The surface that this antibody Fv covered on bacterial 8-oxo-dGTP diphosphatase was made of a helix, short pieces of strand and several loops. It was rich in acidic side chains, with an arginine and a few nonpolar residues among them.

Target sequence: MAERFLQPDGHLHGVVVACQRADGRWLMIRRSSSVPAPLKVCFPGGALDEGEDQETTLVREMQEELGAIVEPIQCVWNHRWPDRALTLWGWLAELKSTTLTPSPDEVHEILWLSETEALSHPDVLPNTDKFLAALRQAMG

Starting heavy and light variable domains: VH: EVQLVESGGGLVQPGGSLRLSCAASGFTFSNYRMSWVRQAPGKGLEWVSLIYFNGKTYYADSVKGRFIISRDNSKNTLYLQMNSLRAEDTAVYYCARVKSGMKMAVWGQGTTVTVSS VL: DIQLTQSPSFLSASVGDRVTITCRASQGNIYSSAWYQQKPGKAPKLLIYGADYLYSGVPSRFSGSGSGTEFKLTISSLQPEDFATYYCQQGVRGGGATFGQGTRLEIK

Computed backbone of the complex, before any changes:
């Protein structure tokens, strides 16, 4: 029996992925000008496709967006908007790649930000603070 | 420049086999899912098959058991092995690069397969 | 399985007209939806994805809308180069996609 994220019409599930460098900085992106929330700063990730589980989506999105090979570690956070039928799942993952190849259609630039830099960034997406707090708690 | 180029189409008898290739350039092929989509003469688009960068595959019911999608990431090439061909498999076959939501922004020019006795 | 039905199947219109093409899914997820334009002898071109996001380089006269199982493509002021066949698409359970039957748009 396989767990599946069956998405009724109008419901969206997504993942955001946190990879930390040895100096404590997080792998983040500035979104391209041609995607939703253009030019905002966020953790990489994306929506589950039909029949995907969260780990499959996480690995796929990191490879598509950044050419990043990652290993999922644990889900540390979720946030649900019942009035929007939207659920976001926050994952800690280990970056296995030494070179990143960002997709210019989706990623304007790669950013390595400390927690403090991310929280004070003028373009950071809402709820980044909540995911960062969950990461700190899981690692502490 | 991002480019996909199909080859290997031709005339084949019913029950025959044919192997299509799709050569990719201008992007990191191993980072993407790839798909085949076909179009019979005068008809609409029909999705055929999908392959993940790690080799997981999916097929339309109309081709399941007869067609085999594969990829060689070291050669930047996508393949479609078509066996037990039928007249209704006659179509232009396109390869396409796939992103989240089954979005296909990059297509090849197509290669024509004609199955006729 | 998801079935997509486009309406109309054929549309005759004049340059400057506003046209709307509708795609209905038997079920599905609007976030996996897309609209494509295809001219004879050419591969399809992506216009709209995720119901209402305009793909890069597509003219702003194209727009998408939709919720639930119904999606629409609108061309606000038809141009000569817009005469083509249009297809809607959704992702399906099991990792693939399905396309609508197409709408042929011709000059009146």
């Amino acid at each position: 029996m396989a767990e599946r994220f069956l998405q009724p019409d109008g419901h969206l599930h997504g993942v955001v992925v946190a990879c930390q460098r040895a100096d404590g900085r997080w792998l983040m992106i500035r979104r391209s000008s041609s995607v939703p929330a253009p030019l905002k700063v966020c953790f990489p990730g994306g929506a589950l496709d039909e029949g995907e589980d969260q780990e499959t989506t996480l690995v796929r999105e990191m490879q598509e967006e950044l050419g990043a090979i990652v290993e999922p570690i644990q889900c540390v956070w979720n946030h649900r908007w019942p009035d929007r039928a939207l659920t976001l799942w926050g994952w800690l993952a280990e970056l296995k790649s030494t070179t990143l190849t960002p997709s210019p259609d989706e990623v304007h630039e790669i950013l390595w930000l400390s927690e403090t830099e991310a929280l004070s960034h003028p373009d950071v997406l809402p709820n980044t603070d909540k995911f960062l707090a969950a990461l700190r708690q899981a690692m502490g | 420049e991002v480019q996909l180029v199909e080859s290997g189409g031709g005339l084949v008898q019913p029950g025959g086999s044919l192997r299509l290739s799709c050569a990719a350039s201008g992007f990191t092929f191993s980072n993407y899912r790839m798909s085949w989509v076909r179009q019979a003469p005068g008809k609409g688009l029909e999705w055929v098959s999908l392959i993940y960068f790690n080799g997981k595959t999916y097929y339309a019911d109309s081709v399941k058991g007869r067609f085999i999608i594969s990829r060689d990431n070291s050669k930047n090439t996508l393949y479609l092995q078509m066996n037990s061909l039928r007249a209704e498999d006659t179509a232009v076959y396109y390869c396409a690069r796939v992103k989240s939501g089954m979005k296909m922004a990059v297509w090849g020019q197509g290669t024509t397969v004609t199955v006729s006795s | 399985d998801i079935q997509l039905t486009q309406s109309p199947s054929f549309l005759s219109a004049s340059v400057g007209d506003r046209v709307t093409i509708t795609c209905r899914a038997s079920q599905g997820n609007i976030y996996s939806s897309a609209w494509y334009q295809q001219k004879p002898g050419k591969a399809p071109k992506l216009l709209i994805y995720g119901a209402d996001y305009l793909y890069s380089g597509v003219p702003s006269r194209f727009s998408g809308s939709g919720s639930g199982t119904e999606f629409k493509l609108t061309i606000s002021s038809l141009q000569p180069e817009d005469f083509a066949t249009y297809y809607c698409q959704q992702g399906v359970r099991g990792g693939g996609a399905t396309f609508g039957q197409g709408t042929r748009l011709e000059i009146k």

Nothing was measured in a lab: every structure was computed, and every effect was judged from the predicted interface. Residues were numbered sequentially along each chain, and those marked heavy or light belong to the binder. Each variant was made from the baseline, the best design up to that point.

For this binder, glycine in place of heavy Tyr32 was predicted to hinder binding. The tyrosine, in CDR-H1, had only grazed target Glu64 and Ser103, yet without it the complex could not be modelled reliably. Its ring may have supported the loop, which glycine would leave more flexible. The mutation was dropped.

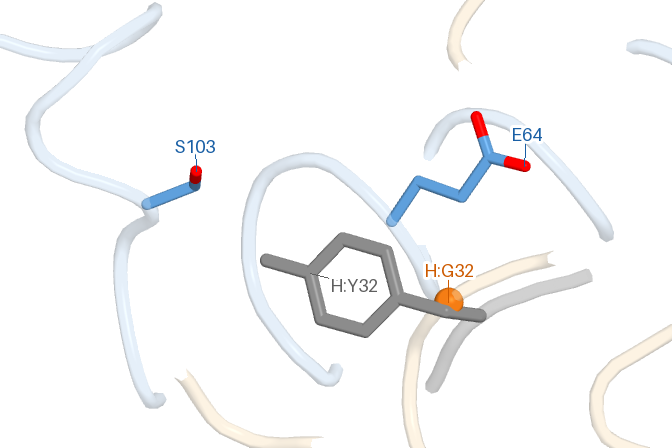
Glycine in place of heavy Tyr32 near target Glu64 and Ser103, with the old side chain gray, the new residue orange and target residues blue. Here and below, any dashes link polar atoms that lie close in one sampled model; the text goes by what most predictions agree on, which may be fewer bonds.

Relative to the baseline, asparagine in place of heavy Ser100 made a poorer predicted binder. This CDR-H3 serine had hydrogen-bonded to target Glu61. No dependable arrangement emerged for the variant, but a longer amide plausibly fitted badly where a small hydroxyl had reached the carboxylate. Serine stayed.

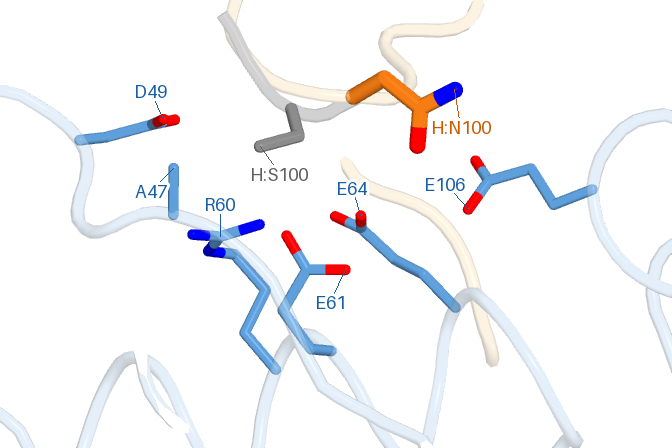
Asparagine in place of heavy Ser100, laid onto the earlier pose, with target Ala47, Asp49 and Glu61.

With phenylalanine in place of heavy Tyr52, modelled engagement with the target likely faded. In CDR-H2, the tyrosine had hydrogen-bonded to target Glu52 and rested against target Arg60. The variant's placement was uncertain, but phenylalanine lacks only the hydroxyl, which suggested that the hydrogen bond mattered. Tyrosine was kept.

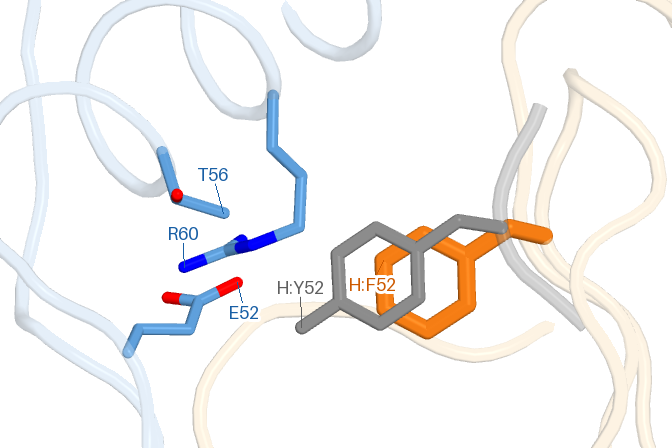
Phenylalanine in place of heavy Tyr52, with target Glu52, Thr56 and Arg60.

In the variant with histidine in place of heavy Arg97 and arginine in place of light Gly94, predicted recognition of the target was poorer. The old CDR-H3 arginine had brushed target Asp105, and the CDR-L3 glycine target Glu50. The new contacts could not be established. Less positive charge near the aspartate or more bulk in the light loop could have been responsible, and neither mutation was retained.

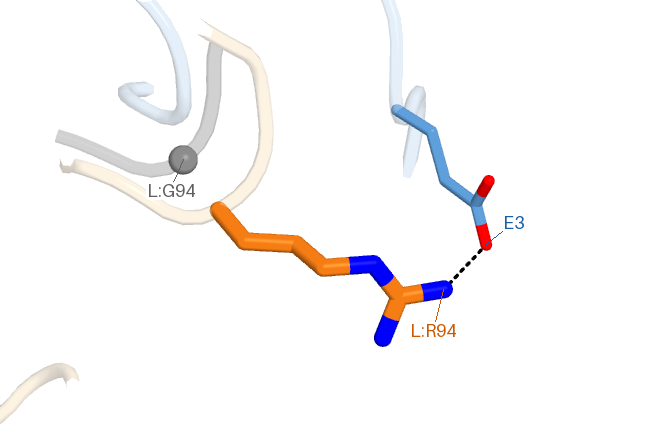
Arginine in place of light Gly94, with target Glu3.

Leucine in place of heavy Phe53 was evaluated for its effect on binding, and the computed call was unfavorable. The CDR-H2 ring had lain against target Val59, Arg60 and Gln63. A branched side chain may have matched that surface less well than a flat one, though there was no trustworthy structure to confirm it. The baseline stood.

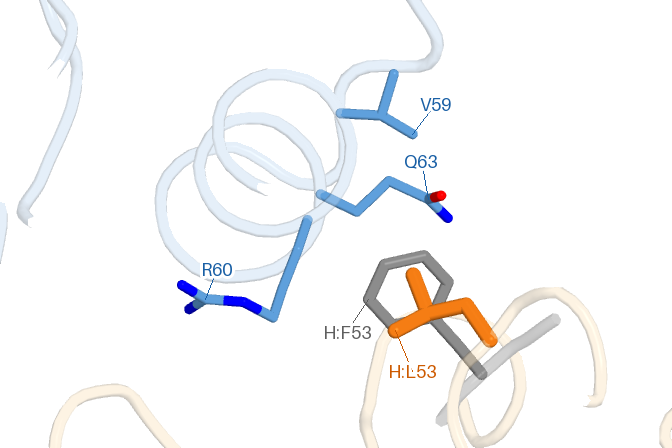
Leucine in place of heavy Phe53, with target Val59, Arg60 and Gln63.

Serine in place of light Gly28, together with aspartate in place of light Asn29, was predicted to hinder binding. In CDR-L1, the glycine had made no consistent contact, while the asparagine skimmed target Glu50. The variant could not be placed with confidence. Repulsion between the new aspartate and that glutamate was one possible cause, an altered loop shape another. Both mutations were discarded.

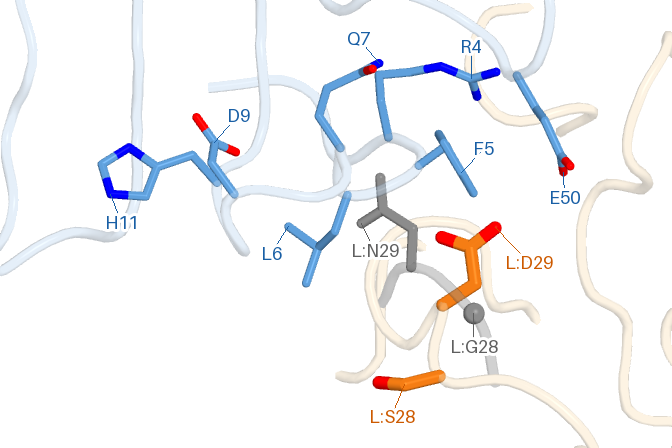
Aspartate in place of light Asn29 and serine in place of light Gly28, with target residues including Asp9, His11 and Glu50.

Compared with the baseline, histidine in place of heavy Tyr32 made a better predicted binder. Like tyrosine, it only grazed target Glu64 and Ser103, so the contacts did not explain the gain. Taken with the glycine result, this suggested that a compact polar ring suited the position. The variant became the baseline.

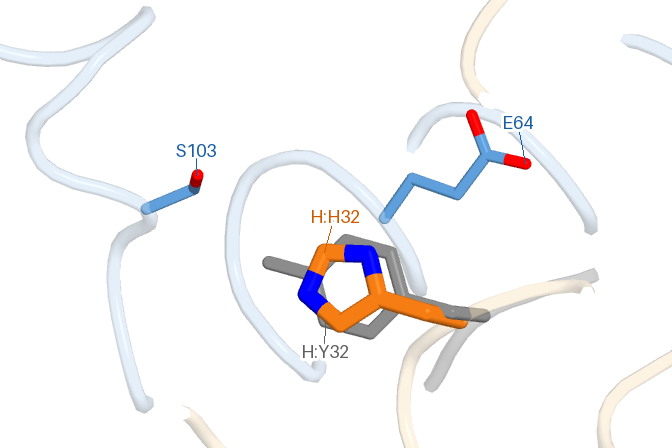
Histidine in place of heavy Tyr32, with target Glu64 and Ser103.

With alanine in place of heavy Phe53 and asparagine in place of light Gly94, modelled engagement likely intensified, and by a large margin. The phenylalanine had pressed against target Arg60 and Gln63, whereas alanine scarcely reached Gln63. The asparagine, like the glycine, just brushed target Glu50. No added contact accounted for the gain. Alanine might have eased crowding at the helix in a way leucine could not, or asparagine might have steadied CDR-L3, but neither was tested alone. Both were carried forward.

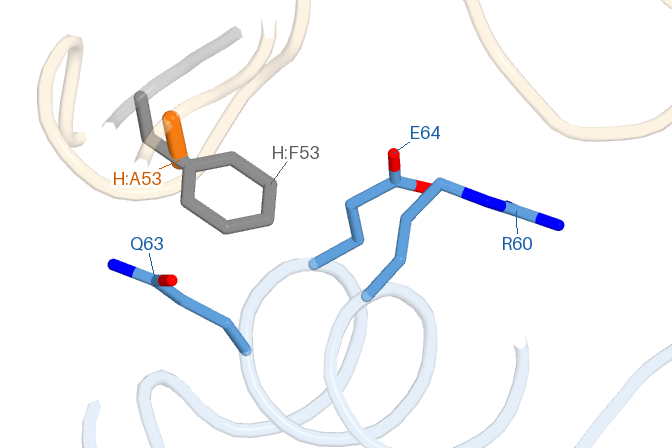
Alanine in place of heavy Phe53, with target Arg60, Gln63 and Glu64.

In the variant with glycine in place of light Arg93, predicted recognition was intact, about level with the baseline. The CDR-L3 arginine had leaned on target Glu50, which glycine hardly touched. Despite the opposite charges, that contact apparently contributed little overall. The baseline kept its arginine.

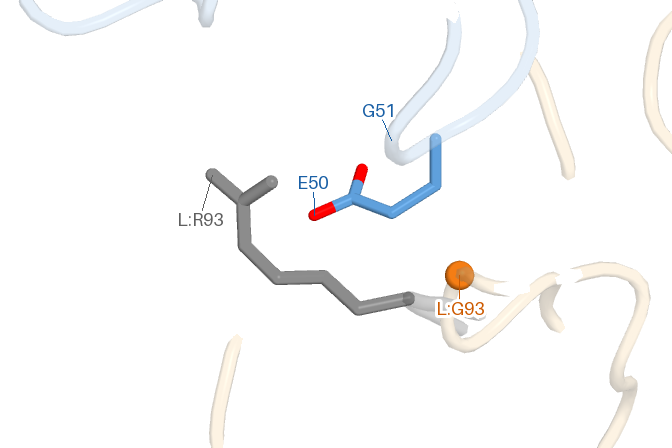
Glycine in place of light Arg93, with target Glu50 and Gly51.

Aspartate in place of heavy Asn54, serine in place of light Val92, glycine in place of light Arg93 and asparagine in place of light Gly95 were evaluated together, and the computed call was favorable. Heavy position 54, in CDR-H2, had no lasting contact before or after. In CDR-L3, position 92 still skimmed target Glu50, position 93 went from leaning on Glu50 to grazing it and target Asp49, and position 95 lost its faint touch on Glu50. Elsewhere, light Tyr49 gained packing against target Pro36. The benefit may thus have been indirect, and no single mutation could be credited. All four entered the baseline.

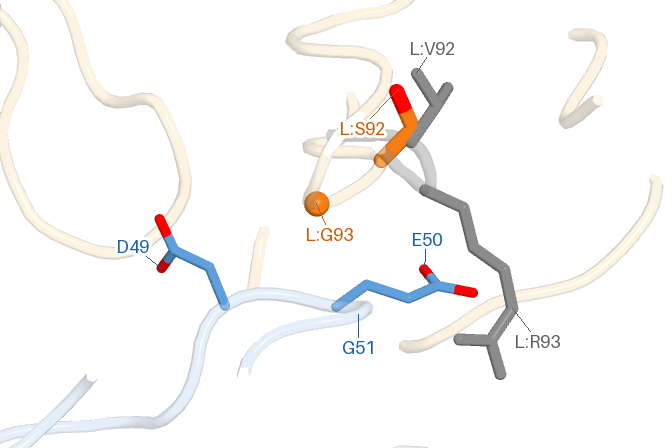
Glycine in place of light Arg93 and serine in place of light Val92, with target Asp49, Glu50 and Gly51.

For this updated binder, phenylalanine in place of heavy Tyr52 was predicted to hinder binding severely. The ring still rested against target Arg60, but the hydrogen bond to target Glu52 was gone. With the packing preserved, this was stronger evidence that the position needed a hydroxyl to donate to the carboxylate. Tyrosine again stayed.

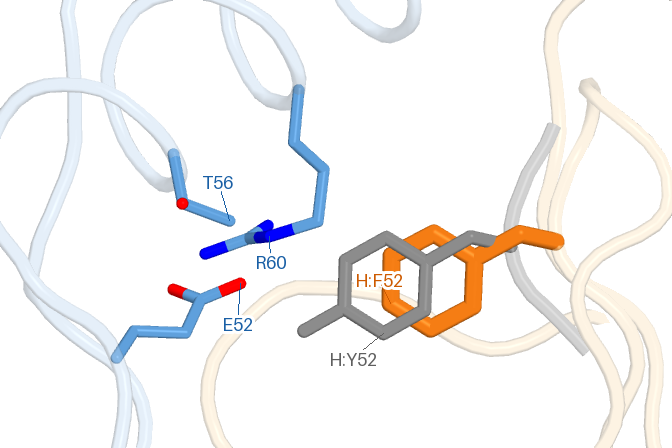
Phenylalanine in place of heavy Tyr52, beside target Glu52, Thr56 and Arg60.

Relative to the baseline, tyrosine in place of heavy Ala53, glycine in place of heavy Lys99, leucine in place of light Ser92 and tyrosine in place of light Gly93 made a far poorer predicted binder. The CDR-H3 lysine had formed salt bridges with target Asp105 and Glu106. The others had made only glancing contact, heavy Ala53 with target Gln63 and the light pair around target Asp49 and Glu50. No reliable complex was obtained. Losing the charge pairing was a plausible cause, but so was the added bulk, and the whole set was dropped.

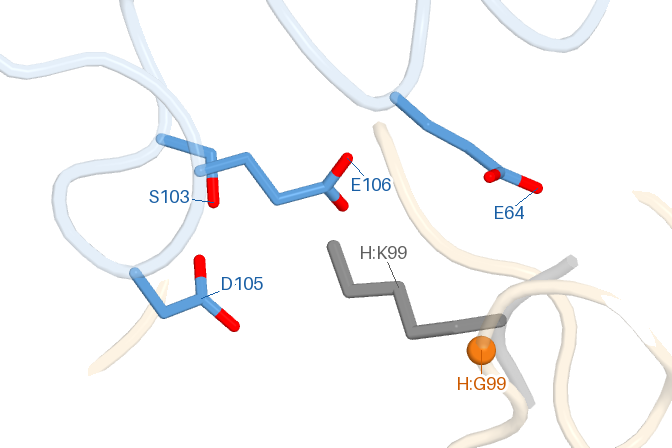
Glycine in place of heavy Lys99, laid onto the earlier pose, with target Ser103, Asp105 and Glu106.

With leucine in place of heavy Arg97 and glutamine in place of light Tyr49, modelled engagement likely faded. In this baseline the arginine formed a salt bridge with target Asp105, whereas the uncharged leucine found no stable partner. In the light framework, glutamine traded the tyrosine's packing against target Pro36 for a hydrogen bond to the backbone of target Ser34. Heavy Lys99 also lost its packing against target Glu106, and heavy Ser100 its hydrogen bond to the backbone of target Ala47, suggesting a wider disturbance of CDR-H3. Neither mutation was kept.

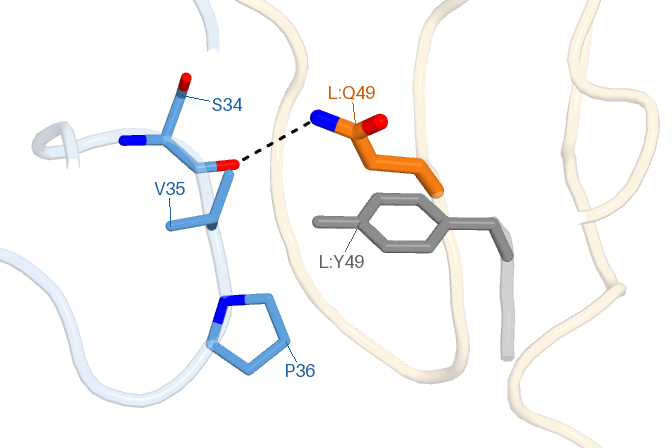
Glutamine in place of light Tyr49, with target Ser34, Val35 and Pro36.

In the variant with arginine in place of heavy Asn31, glycine in place of heavy Lys56, leucine in place of light Gly28 and alanine in place of light Gly93, predicted recognition was far poorer. The CDR-H1 asparagine had lain against target Gln63 and hydrogen-bonded to target Thr101. Heavy Lys56 had merely brushed target Thr56, light Gly93 had skimmed target Asp49 and Glu50, and light Gly28 had no regular partner. A long arginine may have spoiled the asparagine's fit, but the variant's geometry was unresolved and the causes inseparable. The baseline was unchanged.

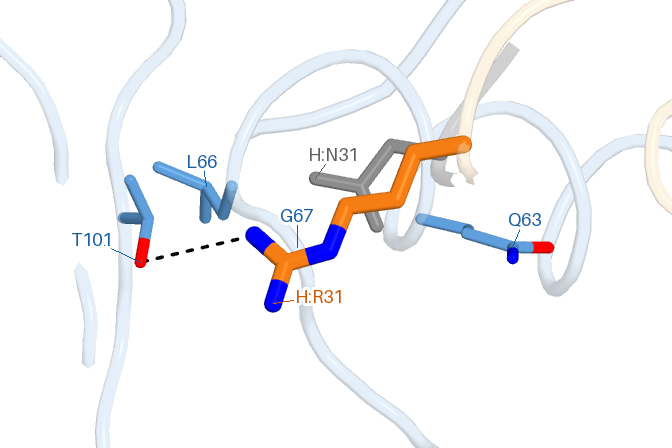
Arginine in place of heavy Asn31, with target Gln63, Gly67 and Thr101.

Methionine in place of heavy Tyr52 and glutamine in place of heavy Ser100 were assessed as a pair, and the computed call was strongly unfavorable. The tyrosine had engaged target Glu52 and Arg60, while the serine hydrogen-bonded to target Glu61 and the backbone of target Ala47. Although no credible structure resulted, the outcome agreed with the earlier losses on replacing either hydroxyl-bearing residue. Both mutations were set aside.

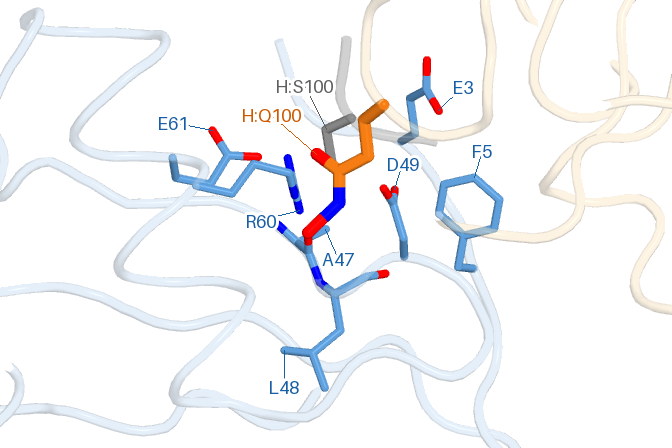
Glutamine in place of heavy Ser100, with target Ala47, Asp49, Arg60 and Glu61.

For this binder, proline in place of light Tyr53 was predicted to hinder binding greatly. The CDR-L2 tyrosine had sat against target Pro36, whereas proline only grazed target Ser34, and the binder shifted. Heavy Lys99 lost its salt bridge and packing with target Glu106, light Tyr31 moved from target Leu12 to Glu50, and heavy Arg33 gained a salt bridge with target Glu52. Aromatic rings stack well on proline, so the tyrosine may have anchored this edge, though the new proline could also have distorted the loop. The mutation was not adopted.

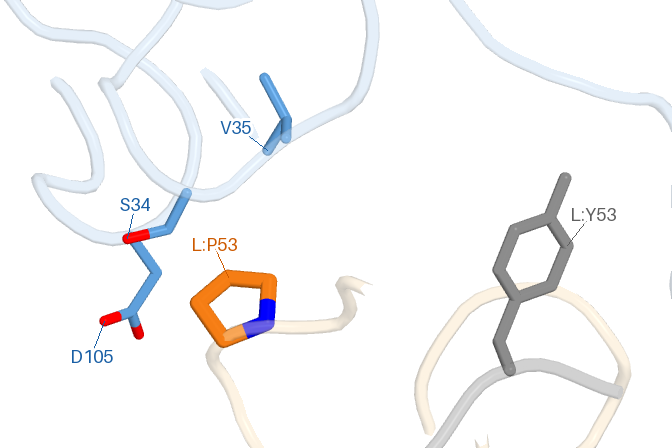
Proline in place of light Tyr53, with the old binder laid onto the new pose, near target Ser34, Val35 and Asp105.

The best design overall was the baseline set by the tenth variant. It carried heavy His32, Ala53 and Asp54 with light Ser92, Gly93, Asn94 and Asn95. Its interface was modelled with confidence, and it was predicted to bind far better than the start.

Final sequences: VH: EVQLVESGGGLVQPGGSLRLSCAASGFTFSNHRMSWVRQAPGKGLEWVSLIYADGKTYYADSVKGRFIISRDNSKNTLYLQMNSLRAEDTAVYYCARVKSGMKMAVWGQGTTVTVSS VL: DIQLTQSPSFLSASVGDRVTITCRASQGNIYSSAWYQQKPGKAPKLLIYGADYLYSGVPSRFSGSGSGTEFKLTISSLQPEDFATYYCQQGSGNNGATFGQGTRLEIK

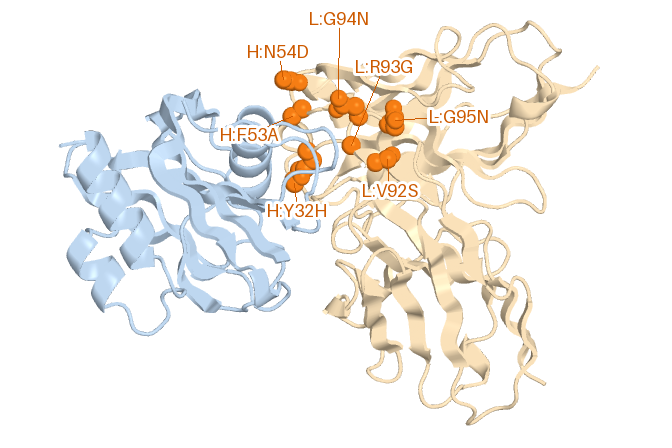
The whole final complex, with the target pale blue, the binder pale orange and side chains that differ from the start as orange spheres.

The predictions favored a binder that met this target's acidic residues with positive charges and well-placed hydroxyls. Heavy Arg33 paired with target Asp49 and Glu64, heavy Arg97 with target Asp105, and heavy Lys99 with target Asp105 and Glu106, though none was mutated alone. The clearest preferences were tyrosine at heavy 52, reaching target Glu52, a small serine at heavy 100, reaching target Glu61, and tyrosine at light 53, which joined light Tyr49 against target Pro36. Histidine was preferred at heavy 32 and ended up against target Glu64, while heavy Asn31 kept its hydrogen bond to target Thr101.

In combination, the predictions also favored alanine at heavy 53 and small or polar, uncharged residues at light 92 to 95. They argued against removing the key hydroxyls or putting glycine at heavy 32, leucine at heavy 53 or proline at light 53. More tentatively, they disfavored stripping positive charge from CDR-H3, adding bulky side chains to CDR-L3 or placing an acid near target Glu50.